# Side-Chain Preferences at an Antibody–Glyoxalase Interface

The surface covered by this antibody Fv spans a helix, an adjoining loop and several strands of a glyoxalase from the Rhodococcus erythropolis group. It mixes aromatic and aliphatic side chains with charged ones.

Target sequence: MAFDISALNPKQQEVVAFWQGYNVPGEWRLGATDERGATEVFMKGDGFEWSILIEPNGEMATQERRDGGEWETGIEI

Starting Fv: VH: EVQLVESGGGLVQPDGSLRLSCAVSGYTFATFIPDNWIRQAPGKGLEWVASVVETGSAYYNPSVKGRITISRDDSKNTFYLQMNSLRAEDTAVYYCARTLVGEDNTLEDVWGQGTLVTVSS VL: DIQLTQSPSSLSASVGDRVTITCRASQSLSELASLGLNWYQQKPGKAPKLLIYAASTLQSGVPSRFSGSGSGTDFTLTISSLQPEDFATYYCQQDDFYSQTFGQGTKVEIK

The two are predicted to dock like this:
């Protein structure tokens, strides 16, 4: 699925826009949305990947990994 | 060229109220435009007060939560800081700042000149 | 809540000196969180000016003698050859979208 942030609610879109603003090279993709409306987005760069789980209210929890290694906890809000 | 100008500062009594305004002039294309108030007590460092984003979501320093409200009015290209129940520790120069996140690897941070708020009996 | 502690609180230096200022986070910052690690310069009576964002990215129009580095808990601003216009107070700042924290500042003075 091509990355289409219009599938996110406006508060979720703002979180994505904030992190995208640093222009780190890589590709963003939309992950799964759970039954509560929390949506995961991923960003894969050269040798790393971020996972950003965004609640409908815009709160987030992140994970990150190197070269397909294990996910490590990042930011928890 | 984007410019920010604060207004509304001045002398106020303890427990008083004051509304600061940040008028934004000029335009540049941006994909995300967060607005901020940062303050600096005389002789002290910088302290973040509040931020507001385009959806109206607002975030506050815990030290001011419940007494201070940030808001924005995009139709007037202006954002505000409503300060209530003012205390001596709120005495500071208040800066407004807007972050412009644009295309082509540009991130710009534009600040006003600051407005002094003095809380004294 | 992330707290940032700068070191030193003040320093005296001569034009041409290499100056190093450190910023220590109270918790290790993830790679994503480090994107919100910024450095500002402030001269008396003036608003702060952004120098470095995303820990190491030089802001447009800022001289190349300024550089930023670091990860985890320890971040550094370096001025490779101090110029007369660089005497100012420097602040590190972390912005995670929901809150912002500034370090207490480092004053750089003429020796």
């Amino acid at each position: 699925m091509a990355f289409d942030i219009s599938a996110l609610n406006p508060k979720q879109q703002e979180v994505v826009a904030f992190w995208q603003g640093y222009n780190v090279p890589g590709e963003w993709r939309l992950g799964a949305t759970d039954e509560r409306g929390a949506t995961e987005v991923f960003m894969k760069g050269d040798g790393f990947e971020w996972s950003i789980l965004i609640e409908p209210n815009g709160e987030m929890a992140t994970q990150e990994r190197r070269d397909g290694g294990e996910w490590e906890t990042g930011i928890e809000i | 060229e984007v410019q920010l100008v604060e207004s509304g500062g001045g002398l106020v009594q303890p427990d008083g109220s004051l509304r600061l305004s940040c008028a934004v002039s000029g335009y540049t294309f941006a994909t995300f435009i967060p607005d901020n108030w940062i303050r600096q007590a005389p002789g002290k460092g910088l302290e973040w007060v509040a931020s507001v984003v385009e959806t109206g979501s607002a975030y506050y320093n815990p030290s001011v939560k419940g007494r201070i409200t940030i808001s924005r009015d995009d139709s007037k290209n202006t954002f505000y800081l409503q300060m209530n129940s003012l205390r001596a520790e709120d005495t500071a120069v208040y800066y407004c700042a807007r972050t412009l996140v644009g295309e082509d690897n540009t991130l710009e941070d534009v600040w006003g000149q600051g407005t002094l708020v003095t809380v004294s009996s | 809540d992330i707290q940032l502690t700068q070191s030193p609180s003040s320093l005296s230096a001569s034009v041409g000196d290499r100056v190093t200022i450190t910023c220590r986070a109270s918790q290790s910052l993830s790679e994503l969180a480090s994107l919100g690690l910024n450095w500002y310069q402030q001269k008396p009576g003036k608003a702060p000016k952004l120098l470095i964002y995303a820990a190491s990215t030089l802001q447009s129009g800022v001289p190349s003698r300024f550089s930023g580095s670091g990860s985890g808990t320890d971040f550094t601003l370096t001025i490779s050859s101090l110029q007369p216009e660089d005497f100012a107070t420097y602040y590190c700042q972390q912005d995670d979208f929901y809150s912002q924290t500034f370090g207490q500042g480092t004053k750089v003075e003429i020796k």

Antibody residues are marked HC (heavy chain) or LC (light chain), and unmarked residues belong to the target. Numbering is sequential along each chain. Each round mutates the parent sequence, the best design so far. All structures and changes in binding described here come from prediction, not measurement.

## Round 1

With LC Leu32Ser/Leu35Met introduced, predicted affinity falls, and the parent sequence stands. LC Ser32 gains hydrogen bonds to Thr62 and Glu64 but gives up Ile52 and Ile75, while LC Met35 loses Trp19 and Tyr22. The new polar bonds apparently do not repay the hydrophobic burial lost across CDR-L1.

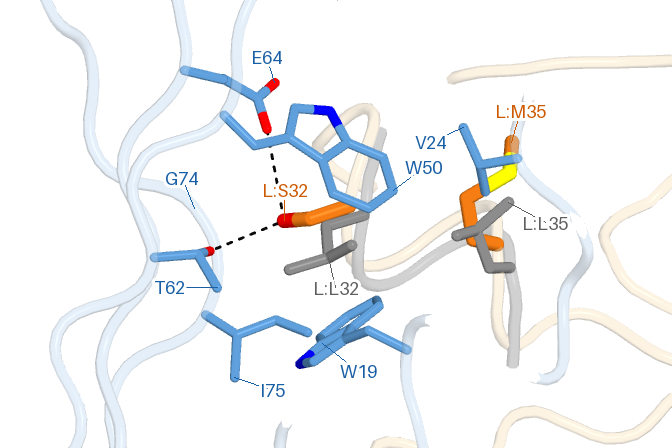
LC Leu32Ser/Leu35Met near Trp19, Trp50 and Thr62, with old side chains gray, new ones orange and target residues blue. These views use one predicted model apiece and draw its polar contacts as dashes; the discussion ignores those that don't recur across predictions.

## Round 2

Our calculations indicate that HC Ser57Arg/Asn105His with LC Ser30Ala strongly disfavors complex formation, and the set is discarded. In the parent sequence, HC Ser57 grazes Lys11 and Glu14, HC Asn105 meets Asn23, and LC Ser30 rests against Gly74. The variant cannot be placed reliably, so its contacts offer no explanation.

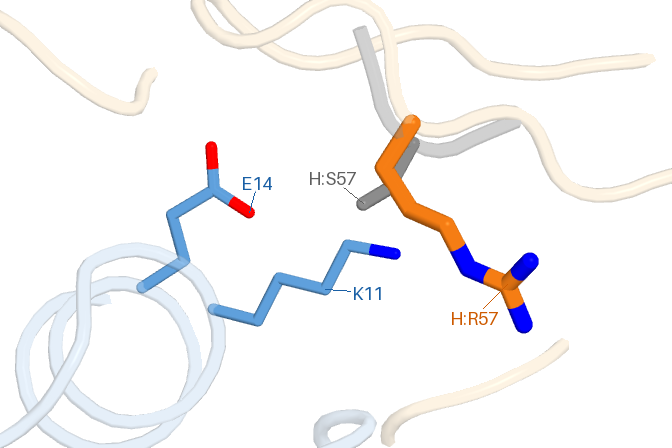
HC Ser57Arg, superimposed on the parent's pose, beside Lys11 and Glu14.

## Round 3

Should HC Asn105Gly and LC Glu31Ile/Leu32Phe be adopted, the target is expected to be held more tightly. LC Ile31 forfeits a salt bridge to Arg66, but removes a negative charge beside Glu64 and reaches Trp50. LC Phe32 adds Met60 to its contacts, while HC Gly105 largely releases Asn23. Reduced repulsion and broader hydrophobic contact may explain the gain, although no mutation is isolated. All three are carried forward.

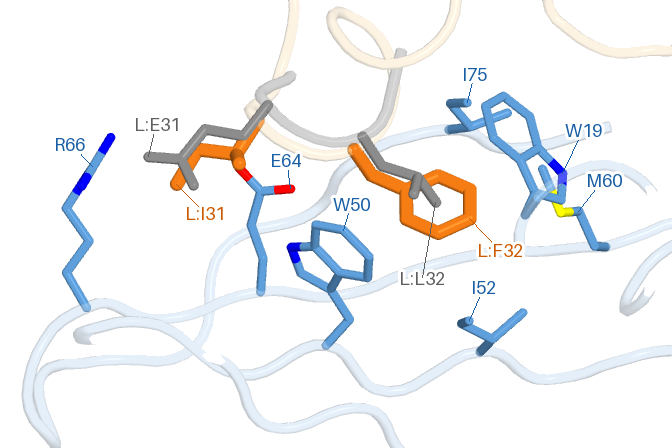
LC Glu31Ile/Leu32Phe among Trp50, Met60, Glu64 and Arg66.

## Round 4

With LC Phe97Ala/Tyr98Thr introduced, computed affinity falls sharply. LC Ala97 keeps Phe18 and touches Trp19, but loses Glu14 and Val15. LC Tyr98 lies across Gly58, Glu59, Met60 and Ile77 and hydrogen-bonds to the target backbone, whereas threonine only brushes Ile77. The smaller side chains probably leave this surface poorly covered, and neither is kept.

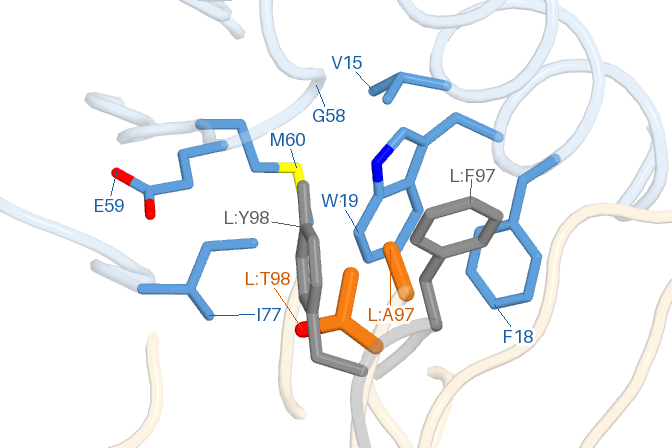
LC Phe97Ala/Tyr98Thr with Val15, Phe18, Met60 and Ile77.

## Round 5

Our calculations indicate that LC Phe32Pro/Gly36Gln greatly disfavors binding. LC Pro32 retains only Trp19 and Trp50, and the backbone hydrogen bond to Glu64 disappears, consistent with proline's lack of an amide hydrogen. LC Gln36 gains contact with Trp19 and Ile75, seemingly too little compensation. The parent sequence is unchanged.

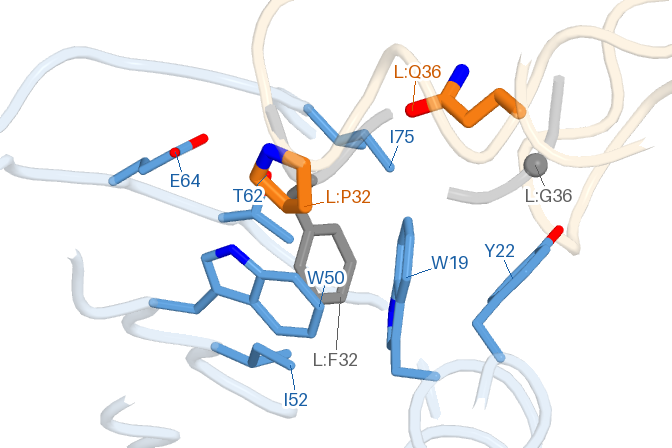
LC Phe32Pro/Gly36Gln near Trp19, Trp50, Glu64 and Ile75.

## Round 6

Should HC Val53Ser/Gly105Asn and LC Ala54Ser/Asp96Asn be adopted, a tighter hold is predicted. HC Ser53 replaces a nonpolar contact with a hydrogen bond to Glu14, plausibly a better match for a carboxylate. Nearby, HC Glu54 gains a backbone bond to Glu14, and HC Thr55 bonds to Lys11. The restored HC Asn105 makes a backbone bond to Asn23, LC Ser54 eases away from Tyr22, and LC Asn96 stays against Trp19. The richer hydrogen bonding may underlie the gain, and all four mutations enter the parent sequence.

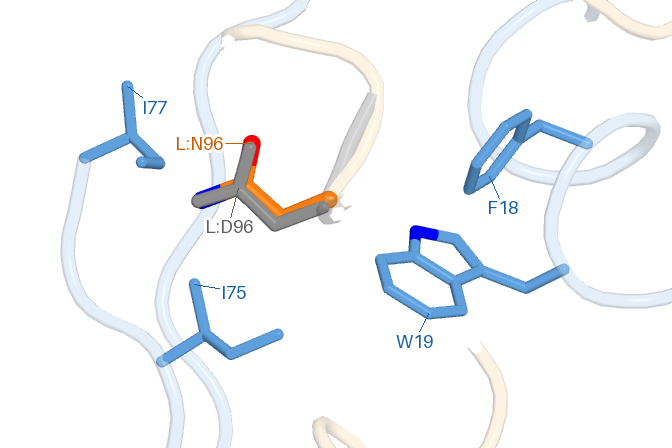
LC Asp96Asn beside Phe18, Trp19, Ile75 and Ile77.

## Round 7

With HC Leu107Met and LC Asp95Tyr/Asn96Pro/Phe97His introduced, modelled affinity drops steeply. HC Met107 and LC Tyr95 keep their respective partners, Tyr22 and Phe18. However, LC Pro96 loses Trp19, and the more polar LC His97 loses Glu14 and Val15. A poorer fit of CDR-L3 against the helix is a likely cause, and the variant is set aside.

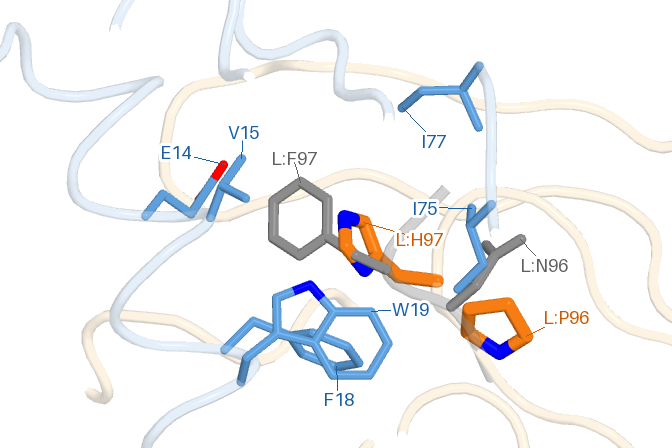
LC Asn96Pro/Phe97His with Glu14, Val15, Phe18 and Trp19.

## Round 8

Our calculations indicate that HC Phe32Val/Ser53Pro disfavors complex formation. HC Val32 no longer reaches Ala17, and HC Pro53 touches Glu14 without hydrogen-bonding to it. CDR-H2 finds other hydrogen bonds, but HC Thr55 releases Lys11 and the charge of HC Glu54 approaches Glu14. This rearrangement appears unfavorable on balance, and the parent sequence is retained.

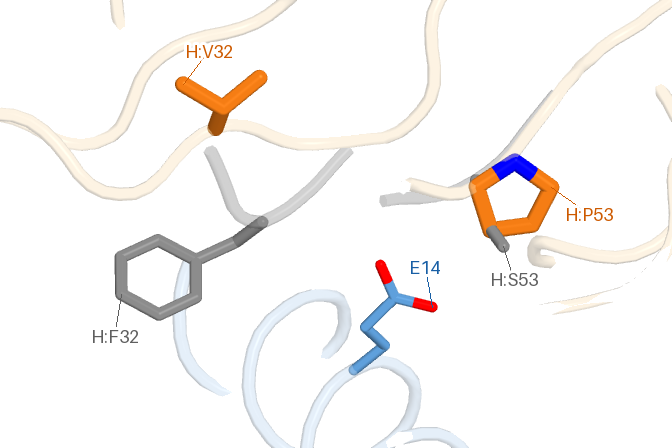
HC Phe32Val/Ser53Pro and Glu14, with the parent superimposed on the variant's pose.

## Round 9

Should HC Asn105Asp and LC Ile31Arg/Ser54Ala be adopted, the target is predicted to be held more weakly. LC Arg31 trades Trp50 for Phe48 and brings a positive charge close to Arg66. Because Glu64 is also nearby, either charge at this position can meet repulsion. HC Asp105 loses the backbone bond to Asn23, which may also contribute, while LC Ala54 regains Tyr22. None is carried forward.

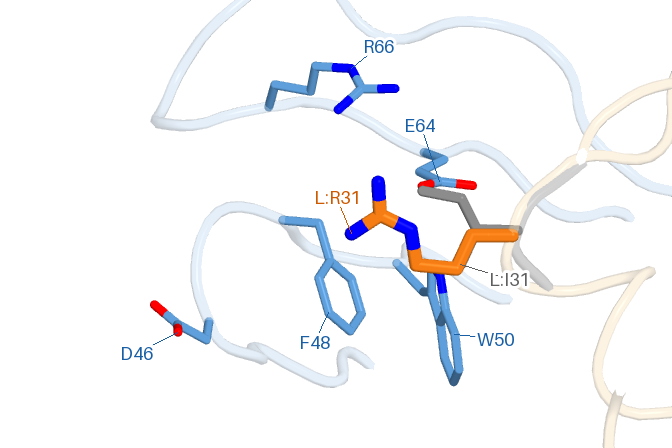
LC Ile31Arg among Phe48, Trp50, Glu64 and Arg66.

## Round 10

With LC Ser54Val/Phe97Leu introduced, predicted affinity declines, and the pair is dropped. LC Leu97 keeps Val15 and Phe18 but falls short of Glu14. LC Val54 settles against Tyr22, while HC Leu107 loses its contact with that ring. Either change could be responsible, and hydrophobicity alone seems insufficient without the appropriate shape.

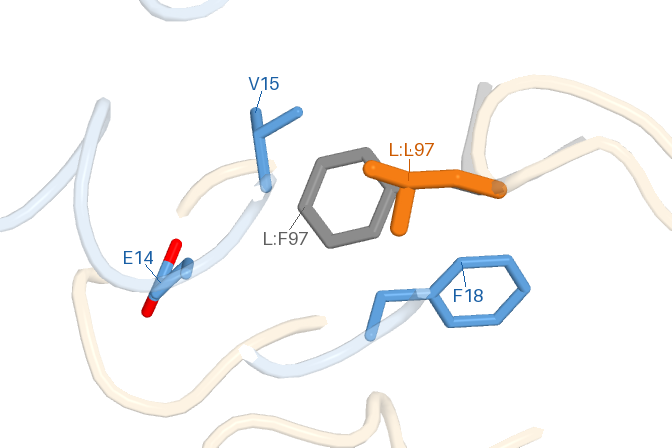
LC Phe97Leu beside Glu14, Val15 and Phe18.

## Round 11

Our calculations indicate that HC Phe32Leu together with LC Phe32Leu favors complex formation, and both join the parent sequence. HC Leu32 only skims Ala17. LC Leu32, the starting residue, gives up Met60 but preserves the other hydrophobic contacts and the backbone bond to Glu64. Since contacts are lost rather than gained, they do not explain the improvement. The result does caution against crediting phenylalanine for round 3.

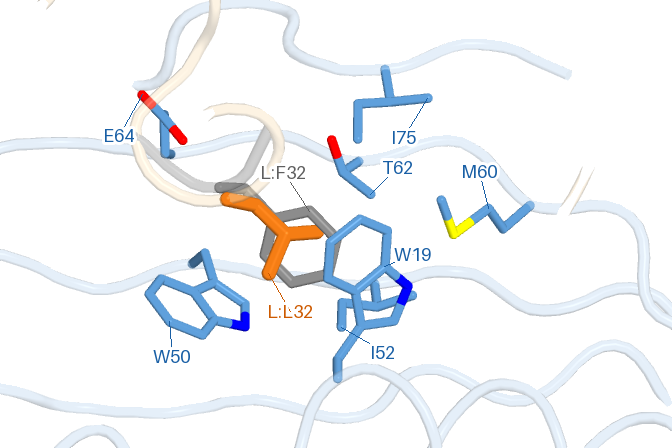
LC Phe32Leu among Trp19, Trp50, Ile52, Met60 and Ile75.

## Round 12

Should HC Leu32Asn and LC Leu35Trp/Asp95Val/Tyr98Trp be adopted, a far weaker hold is expected. LC Trp35 extends to Met43 and Phe48, LC Val95 keeps Phe18, and HC Asn32 has no stable partner. LC Trp98 loses the hydrogen bond to Gly58, while LC Ile31 leaves Trp50 and LC Leu32 loses its bond to Glu64. The bulky indoles may displace interactions more useful than those they add. The parent sequence stands.

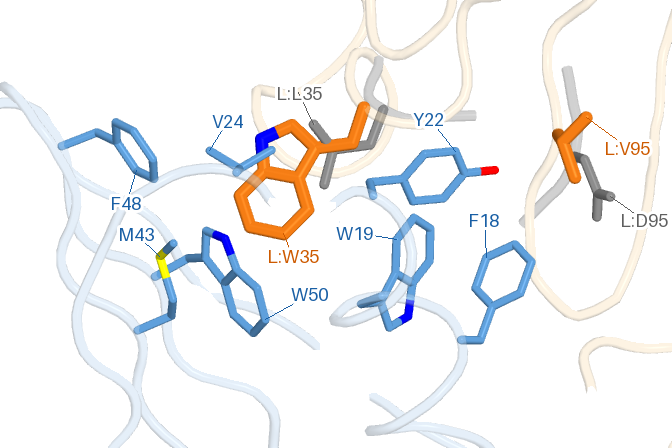
LC Leu35Trp/Asp95Val with Phe18, Trp19, Met43 and Phe48.

## Round 13

With HC Pro34Trp/Leu107Gly and LC Gly36Ala/Tyr98Leu introduced, computed affinity falls markedly. LC Leu98, lacking a hydroxyl, loses the bond to Gly58 and covers only Met60 and Ile77. HC Gly107 leaves Tyr22, although LC Ala36 now meets it, and HC Trp34 scarcely reaches Glu14. Thinner coverage of both helix and strand may account for the decline, and the set is rejected.

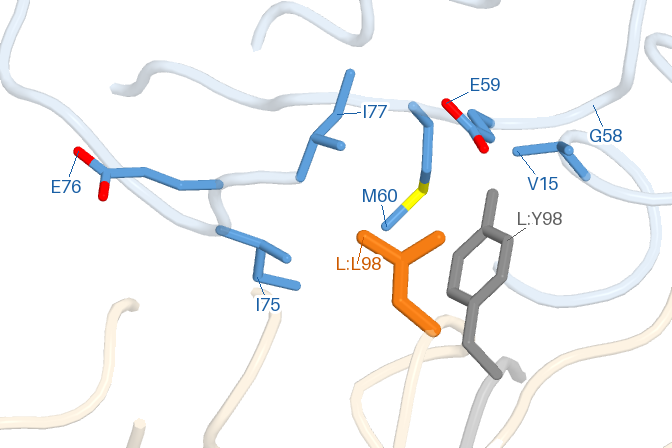
LC Tyr98Leu near Gly58, Glu59, Met60 and Ile77.

## Round 14

Our calculations indicate that HC Leu107Gln with LC Ile31Val/Tyr98Val strongly disfavors association. The polar HC Gln107 loses Tyr22, LC Val31 retains only Glu64, and LC Val98 retains only Ile77. Each substitution covers less of the target, so the penalty may well be shared. The parent sequence is kept.

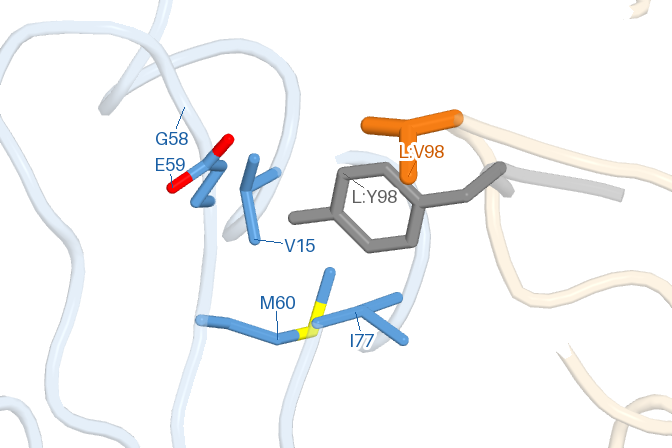
LC Tyr98Val with Gly58, Glu59, Met60 and Ile77.

## Round 15

Should HC Ser53Asn and LC Leu32Ile/Leu35Trp/Asn96Ile be adopted, the target is predicted to be held much more weakly. In the parent sequence, HC Ser53 bonds to Glu14 and the three LC residues adjoin Trp19. Altered branching and bulk could crowd that site, but without a dependable structure for the variant this remains conjecture. The mutations are discarded.

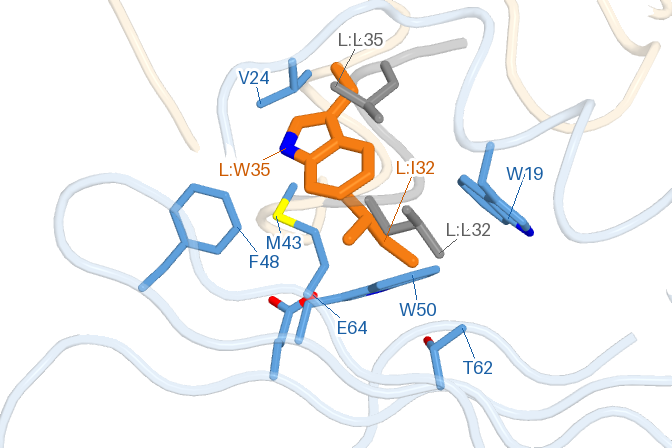
LC Leu32Ile/Leu35Trp with Trp19, Val24, Trp50 and Glu64.

## The resulting design

The best design is that of round 11, which is predicted to bind far better than the starting Fv. Its net mutations are HC Phe32Leu/Val53Ser and LC Glu31Ile/Ala54Ser/Asp96Asn.

Final Fv: VH: EVQLVESGGGLVQPDGSLRLSCAVSGYTFATLIPDNWIRQAPGKGLEWVASVSETGSAYYNPSVKGRITISRDDSKNTFYLQMNSLRAEDTAVYYCARTLVGEDNTLEDVWGQGTLVTVSS VL: DIQLTQSPSSLSASVGDRVTITCRASQSLSILASLGLNWYQQKPGKAPKLLIYSASTLQSGVPSRFSGSGSGTDFTLTISSLQPEDFATYYCQQDNFYSQTFGQGTKVEIK

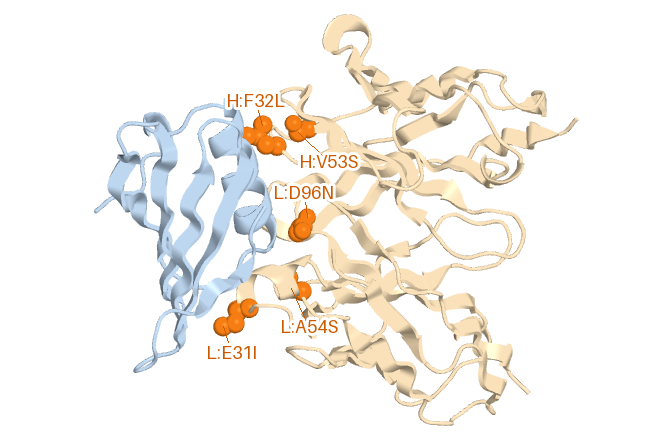
The final complex, with the target pale blue, the binder pale orange and side chains differing from the start as orange spheres.

The predictions favor a hydrophobic CDR-L1 over the patch around Trp19 and Trp50. This means leucines at LC 32 and LC 35, an uncharged isoleucine at LC 31 beside Glu64 and Arg66, and intact backbone hydrogen bonds to Glu64. In CDR-L3, they favor LC Phe97 against the helix and LC Tyr98, which combines ring contact with a bond to the Gly58 backbone. Every variant replacing either aromatic fares worse, although always alongside other mutations.

On the heavy chain, the preferred arrangement offers small hydroxyl-bearing residues, HC Ser53, HC Thr55 and HC Ser57, to the charged pair Lys11 and Glu14, with HC Asn105 at Asn23 and HC Leu107 against Tyr22. With the same caution about combined mutations, the predictions argue against charge at LC 31, serine or proline at LC 32, tryptophan at LC 35, and smaller side chains at LC 97 and LC 98.